The target was a bifunctional nuclease family protein from a Pseudomonadota bacterium.

Target sequence: MNDYIEVKVLTLLFDNVNQTPVLLLKEKEGSRILPIWIGIFEAQSILMALKGIMLHRPLTHDLCLDIINSFGGKLINVNISKLDKGTFYAELILTHKRNKIVIDARPSDSIALALRYSVPIFVNSTVLDIASIPDDQHLDEKQWEDILKNIPDEAFGKYSM

Starting binder sequence: QSEEELEEPKGMFMMFFALQFGLTLEEAISVAKKVLEKLPDERNMDVIVDELEEEIEEVRRRR

Predicted structure:
């Protein structure tokens, strides 16, 4: 099934057990949350985009955007397309001269670029079915930590940075 | 105590974040220590970044 569900970045939490950031993606029109473990530099890039922070030197993701634009490409959206053997896979969906281009990318890079371009982030419904957690009760950070530490590493892409 | 936390990845995130704003290593260490003292149990990175920005701005004003 290739149904894609739009999500937004809810927040990033620091997972003290694994000593790494966790990116929380929440359904825009639903209650499921997809946790994705990422690296500290990728978290920095995402946080800077979320907060509108601009440095006098471009980050790698800012440079990527400039390169794509300079060649006449446009990012249309990004997809978190599958979870395979504990690794999340993502795609950049671009157009160039009316041609669709699909580029494999890490989820962290895809989201960093999507935020900079202000384009939608989608998740394959099969990935949400496997790896999401419900947010029906507005869980706080401690509750999220307890939930996250009970999830086996191989079931989620904790090392797919 | 805060020295040990500074060596953990969360403390390293704070130092690296501060360095992106052109702070010296000594300044970045000072900022990270202050944020760790103010927010010792905080895990929400958006909140941590808000505090980092405040401390970084204080350092930049002294220049």
């Amino acid at each position: 099934m290739n149904d894609y569900i739009e999500v937004k970045v809810l927040t990033l939490l620091f997972d003290n057990v694994n000593q790494t950031p966790v990116l929380l993606l929440k359904e825009k029109e639903g209650s499921r949350i997809l946790p994705i473990w990422i690296g500290i530099f990728e978290a920095q890039s995402i946080l800077m985009a979320l907060k509108g922070i601009m440095l006098h030197r471009p980050l790698t993701h800012d440079l990527c955007l400039d390169i794509i634009n300079s060649f006449g490409g446009k990012l249309i959206n990004v997809n978190i397309s599958k979870l395979d053997k504990g690794t999340f896979y993502a795609e950049l969906i671009l157009t160039h001269k009316r041609n669709k281009i699909v580029i494999d990318a890490r989820p962290s890079d895809s989201i960093a670029l999507a935020l900079r371009y202000s384009v939608p982030i989608f998740v394959n419904s099969t990935v949400l079915d496997i790896a999401s957690i419900p947010d029906d009760q507005h869980l706080d950070e401690k509750q999220w930590e307890d939930i996250l530490k009970n999830i086996p590493d191989e079931a989620f892409g904790k090392y797919s940075m | 105590q805060s020295e040990e936390e500074l060596e953990e990845p969360k403390g390293m995130f704070m130092m690296f974040f501060a360095l992106q704003f052109g702070l010296t290593l000594e300044e970045a260490i000072s900022v990270a220590k202050k944020v760790l003292e103010k927010l010792p149990d905080e895990r929400n990175m958006d909140v941590i970044v808000d505090e980092l920005e405040e401390e970084i701005e204080e350092v930049r004003r002294r220049r």

All structures and binding outcomes here were computational predictions, plausible guesses rather than measured results.

The first candidate was Glu42Met+Val49Asp. The binder's loop residue Glu42 lay near the like-charged target Glu141, while its helical Val49 rested against target Leu47 and Lys51. By the model's reckoning, the variant was a weaker binder than the parent sequence. Met42 reached target Leu13, Asp15 and Glu145, and Asp49 hydrogen-bonded to target Gln44, but the binder shifted, loosening its aromatic contacts with target Leu47 and Met48. A charge beside that greasy surface may have been costly, though the substitutions were not separated.

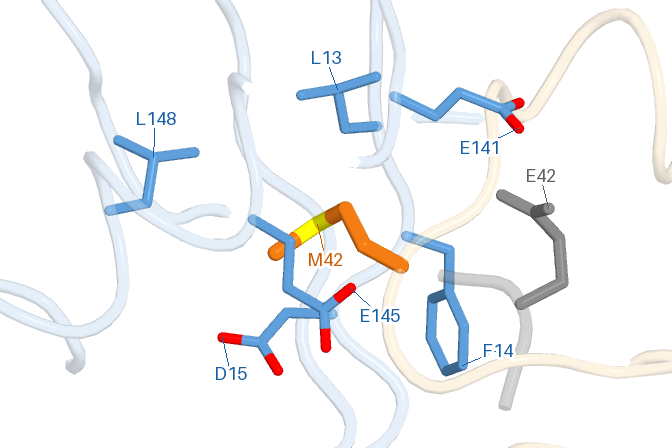
Glu42Met near target Leu13, Asp15, Glu141 and Glu145, with the old binder laid onto the new pose, the old side chain gray, the new one orange and target residues blue. In every panel, a dashed line is a polar contact in that particular model; the text follows the consensus of the predictions, so the two can differ.

Next came Glu8Ile+Met45Tyr. Glu8 only grazed target Gln19, whereas Met45 made a backbone hydrogen bond to target Leu12 and nestled among that residue, Leu13, Phe14, Pro21 and Leu47. Had the binder taken on both, the predicted result would have been a large loss of binding. No reliable bound arrangement emerged. Tyrosine was plausibly too bulky and polar for this pocket, although Glu8Ile could have contributed.

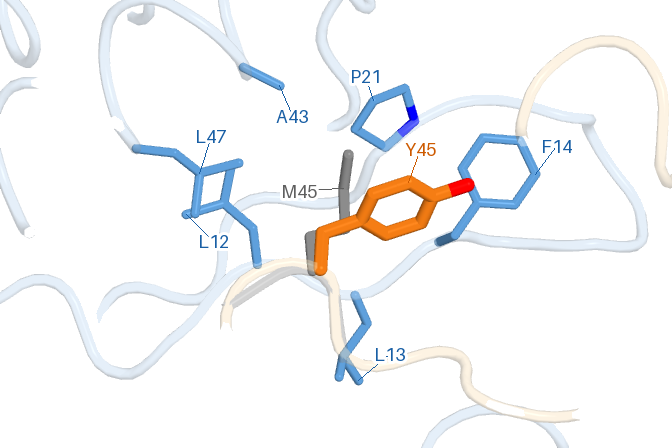
Met45Tyr laid onto the earlier pose, among target Leu12, Leu13, Phe14, Pro21 and Leu47.

Met45Leu changed the same pocket residue alone. Following this substitution, the binder was predicted to hold the target more tightly, and it became the parent sequence. Leu45 kept the backbone bond and the pocket contacts except target Phe14, while binder Phe13 gained contact with target Ala43 and a backbone hydrogen bond to target Gln44. The compact, less flexible leucine may have let the neighboring helix settle closer.

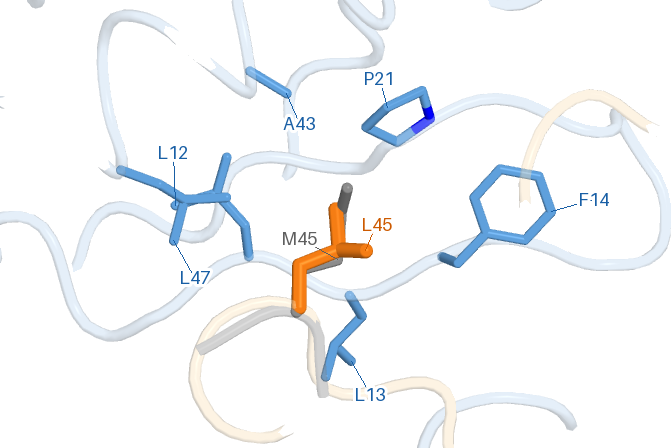
Met45Leu among target Leu12, Leu13, Phe14, Pro21, Ala43 and Leu47.

Asn44Ser+Asp46Tyr altered the residues on either side. Asn44 touched target Leu13 and hydrogen-bonded to target Thr11 and Glu141, and Asp46 formed a salt bridge with target Lys51. The variant's computed affinity probably sank below that of the parent sequence. Ser44 kept only a bond to Glu141, and Tyr46 lay against target Leu47, Leu50 and Lys51. The added packing apparently did not repay the lost polar contacts, even though binder Glu53 now paired with the lysine.

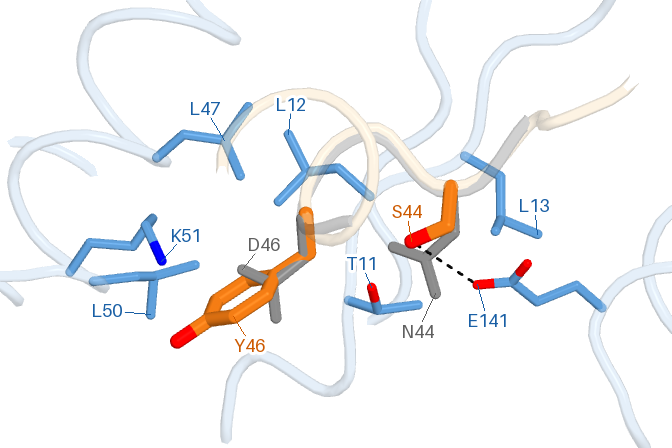
Asn44Ser+Asp46Tyr near target Thr11, Leu13, Leu47, Leu50, Lys51 and Glu141.

Glu42His replaced the acid facing target Glu141. The model judged this variant a weaker binder than the parent sequence. His42 rested against Glu141 with the apparent repulsion gone, so the contacts did not explain the result.

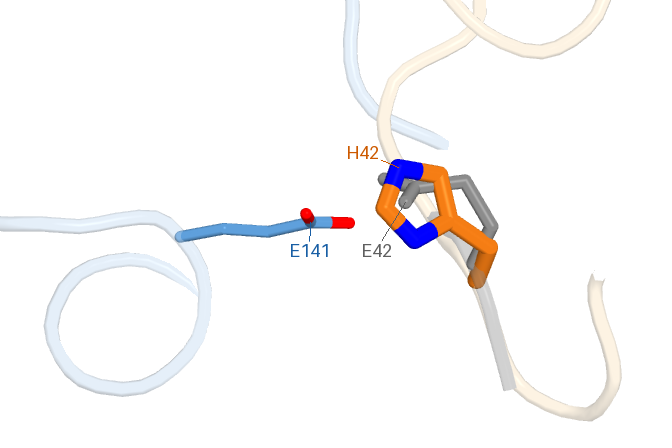
Glu42His beside target Glu141.

The next candidate was Arg43Pro+Asp46Ala. The loop residue Arg43 made a backbone hydrogen bond with target Phe14, touched target Asn16 and Glu141, and formed a salt bridge with target Glu145. Asp46 paired with target Lys51. Had both been adopted, the expected result would have been a severe loss of binding. The model could not place the binder with confidence. Proline lacks an amide hydrogen and may have disrupted the backbone pairing, while the substitutions together removed both salt bridges.

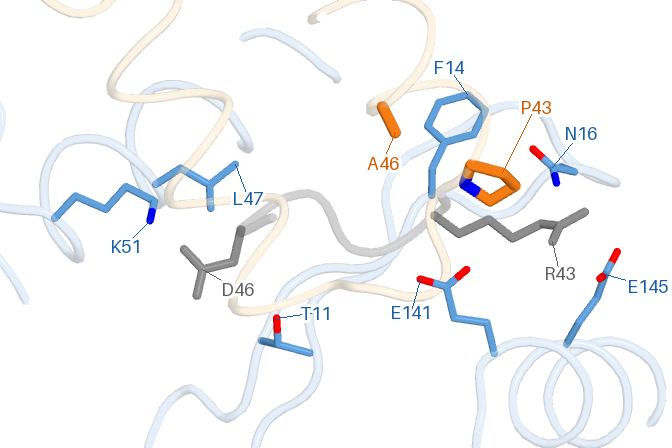
Arg43Pro+Asp46Ala laid onto the earlier pose, near target Phe14, Asn16, Lys51, Glu141 and Glu145.

Phe17Trp enlarged a ring on the binder's second helix that lay against target Gln44 and Met48. Following it, the binder was predicted to bind about as tightly as the parent sequence, which was retained. Trp17 additionally reached target Leu47 and Ile53, but binder Val49 and Glu53 lost their respective contacts with those residues. The larger ring seemed to take over its neighbors' packing.

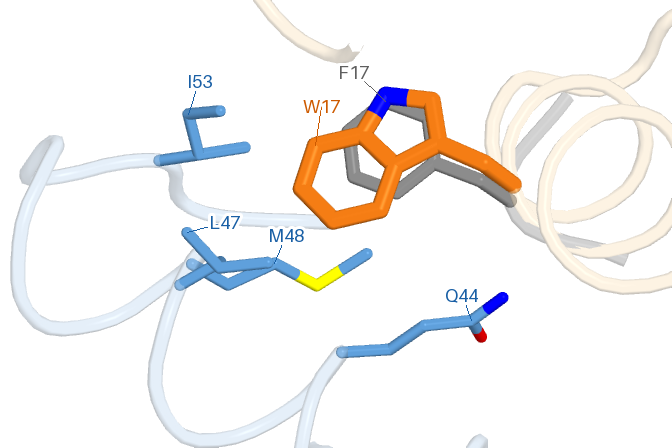
Phe17Trp beside target Gln44, Leu47, Met48 and Ile53.

Asp41Glu+Arg43Glu returned to the loop, where Asp41 only brushed target Glu141 and Arg43 paired with target Glu145. The variant's predicted affinity fell below that of the parent sequence. Glu41 made no lasting contact. Glu43 kept the backbone bond to target Phe14 and hydrogen-bonded to target Asn16, but put a negative charge beside Glu145. Turning attraction into repulsion was the likeliest cause.

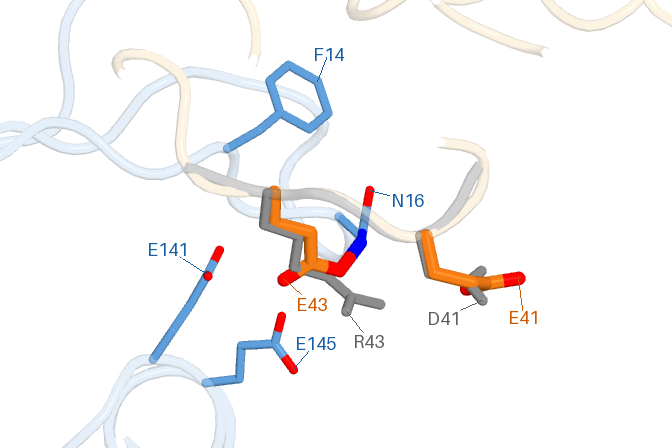
Asp41Glu+Arg43Glu near target Phe14, Asn16, Glu141 and Glu145.

Asp46Asn removed the charge from a salt bridge partner of target Lys51. By the model's reckoning, the variant was about as good a binder as the parent sequence and did not replace it. Asn46 stayed against Lys51, kept a backbone hydrogen bond there and added a bond to target Thr11, which perhaps compensated for the missing charge.

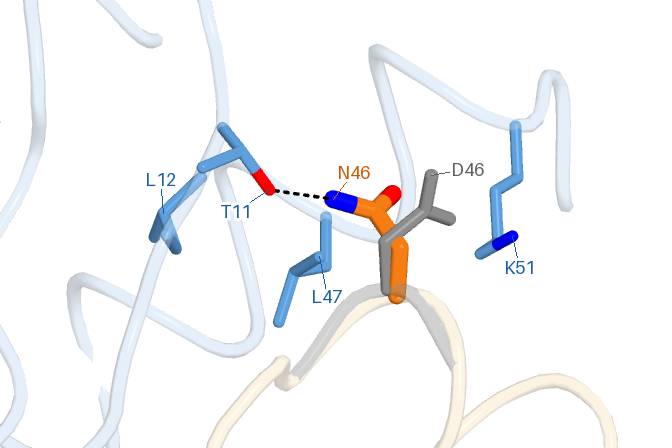
Asp46Asn near target Thr11, Leu12, Leu47 and Lys51.

Lys10Asp changed a residue of the second helix that leaned on target Phe14. Had the binder taken it on, the modelled result would have been a steep loss of binding. No dependable complex was predicted. Lysine's long hydrocarbon stem can cover an aromatic ring, a job for which the short, charged aspartate was probably ill suited.

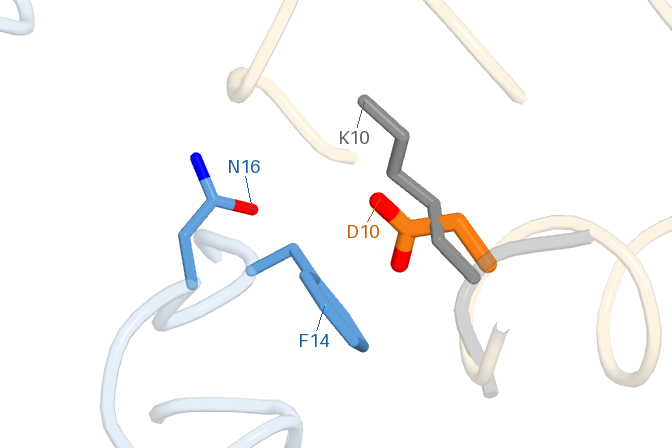
Lys10Asp laid onto the earlier pose, near target Phe14 and Asn16.

In Gln1Ser+Glu53Leu, the terminal Gln1 had no regular target contact, and Glu53, on the fourth helix, touched target Ile53. Following these substitutions, the binder was expected to bind more tightly, and both entered the parent sequence. Ser1 remained free, while Leu53 lay against the target isoleucine. Matching one hydrophobic side chain with another was the plausible benefit, though neither substitution was tested alone.

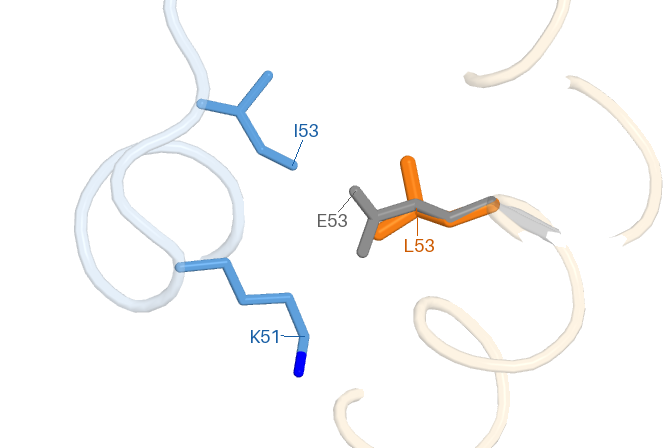
Glu53Leu beside target Lys51 and Ile53.

Phe17Trp+Arg43Asn followed. Phe17 rested on target Gln44 and Met48, while Arg43 bonded to target Phe14, Asn16 and Glu145. The variant's computed affinity probably rose above that of the parent sequence, which it replaced. Trp17 again extended to target Leu47 and Ile53, as binder Leu45 and Val49 withdrew from Leu47. Asn43 kept the backbone pairing, packed against Phe14 and hydrogen-bonded to Asn16 and Glu145, so the salt bridge seemed dispensable. Tryptophan's earlier neutral showing pointed toward asparagine as the source, but the parent sequence had since changed and the two may have cooperated.

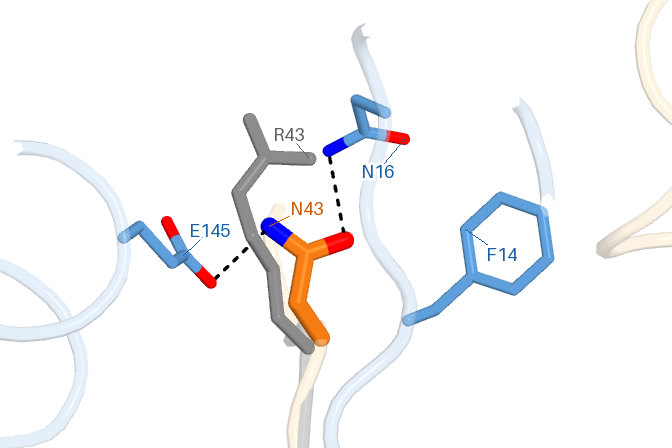
Arg43Asn near target Phe14, Asn16 and Glu145.

Lys10Leu+Leu36Ile combined a change at the lysine covering target Phe14 with one on the third helix, away from the interface. The model rated the variant a weaker binder than the parent sequence. Leu10 still touched Phe14 and Ile36 stayed clear of the target, but the hydrogen bonds from binder Phe13 to target Gln44 and from binder Asn43 to target Asn16 disappeared, suggesting altered seating.

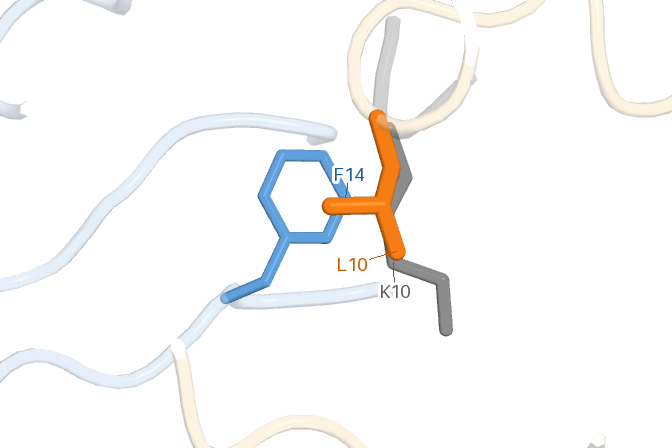
Lys10Leu beside target Phe14.

Lys10Leu was then tried alone at that Phe14 contact. Had it been adopted, the predicted result would have been a loss of binding. Leu10 still reached the ring, but the same hydrogen bonds vanished, and binder Gln20 left target Met48. The branched side chain may have nudged the helix, and Leu36Ile was not needed for a decline.

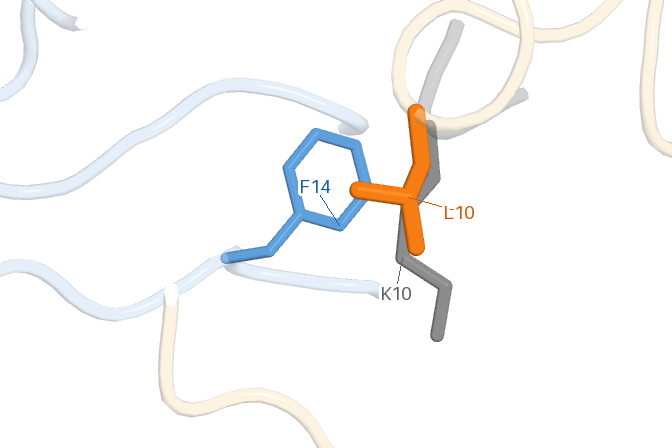
Lys10Leu, as a single substitution, beside target Phe14.

Phe16Ser removed a ring that lay against target Phe41. Following it, the binder was predicted to hold the target less tightly. Ser16 made a backbone hydrogen bond to target Gln44, but binder Phe13 lost its own, and binder Phe21 parted from target Ile53. A small polar residue presumably could not replace the aromatic packing.

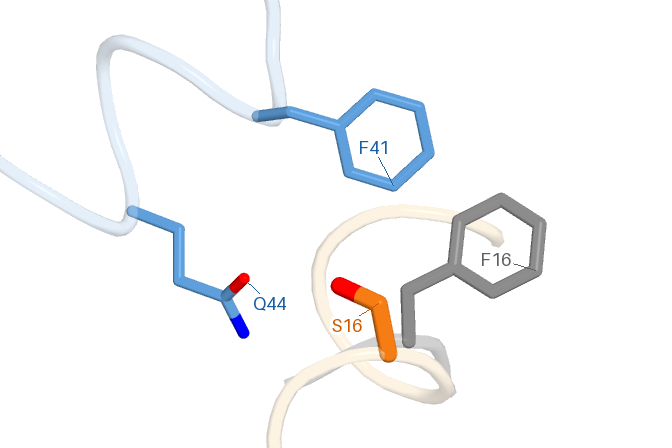
Phe16Ser near target Phe41 and Gln44.

In Gln20Ala+Asp46Val, Gln20 had rested on target Met48 and Leu55, and Asp46 had paired with target Lys51. The variant's modelled affinity dropped below that of the parent sequence. Both new side chains only skimmed the target, and binder Phe13 lost its bond to target Gln44. Reduced packing, the missing polar partner for Lys51, or both could have been responsible.

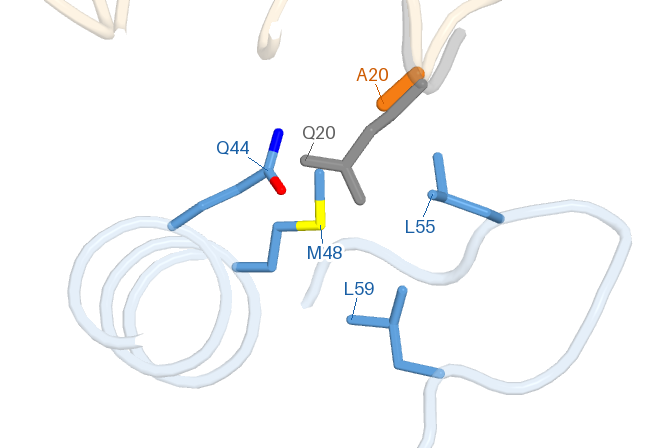
Gln20Ala near target Gln44, Met48, Leu55 and Leu59.

Glu54Ile changed a residue of the fourth helix with no persistent target contact. By the model's reckoning, the variant bound about as well as the parent sequence, which stayed in place. Ile54 also missed the target, so its hydrophobicity presumably had nothing to act on.

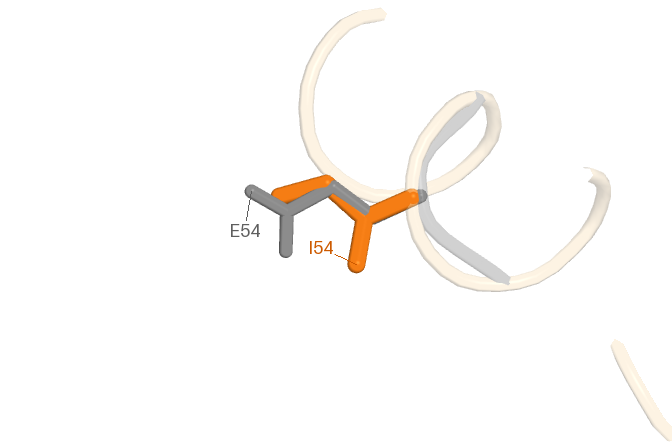
Glu54Ile, with no target residue close enough to be drawn.

Ser2Ile+Lys10Leu altered Ser2, which lay off the interface on the first helix, and again the lysine on target Phe14. Had the binder taken on both, the expected result would have been essentially no change in binding, and the parent sequence was kept. Ile2 made no stable contact and Leu10 touched Phe14. Binder Asn43 again lost its bond to target Asn16, but binder Phe13 kept its bond to target Gln44. That may have softened leucine's effect, though the contacts did not reveal how Ile2 could help.

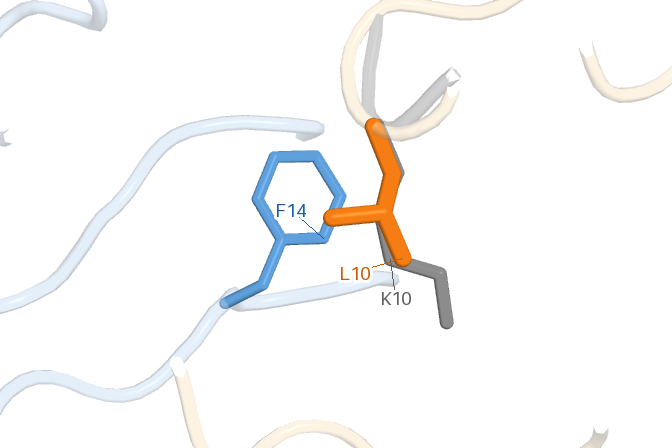
Lys10Leu, from the Ser2Ile+Lys10Leu candidate, beside target Phe14.

The best design overall carried Gln1Ser+Phe17Trp+Arg43Asn+Met45Leu+Glu53Leu. It was predicted to bind far better than the starting binder, with a confidently modelled interface.

Final binder sequence: SSEEELEEPKGMFMMFWALQFGLTLEEAISVAKKVLEKLPDENNLDVIVDELLEEIEEVRRRR

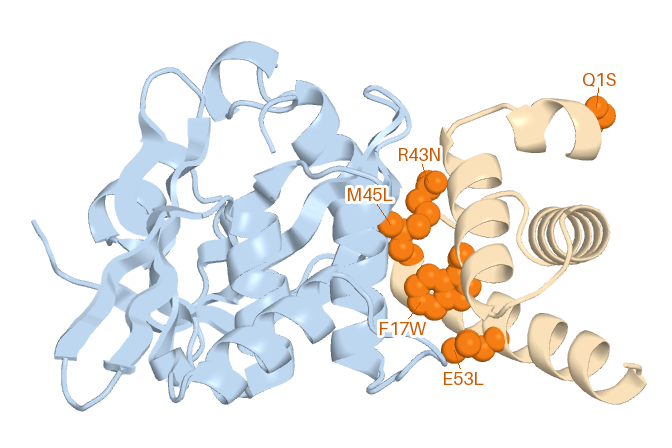
The whole final complex, with the target pale blue, the binder pale orange and the side chains that differ from the start as orange spheres.

The predictions favored a binder that covered the target's hydrophobic surface, from Ile40 and Phe41 through Leu47 and Met48 to Ile53 and Leu55. The binder did this with aromatic residues at 13, 16, 17 and 21, supported by Gln20 and Leu53. They also favored backbone pairing from binder positions 43 and 45 to target Phe14 and Leu12, with leucine at 45 filling the pocket. Around that core, the preferred binder residues were lysine at 10 against target Phe14, asparagines at 43 and 44 for hydrogen bonding, and aspartate or asparagine at 46 facing target Lys51, which binder Asp50 also engaged.

The clearest things to avoid in the binder were aspartate at 10, serine at 16 and histidine at 42, while leucine at 10 never brought a predicted gain. Tyrosine at 45, proline or glutamate at 43, aspartate at 49, alanine at 20, and tyrosine, alanine or valine at 46 were also disfavored, though only as members of paired substitutions.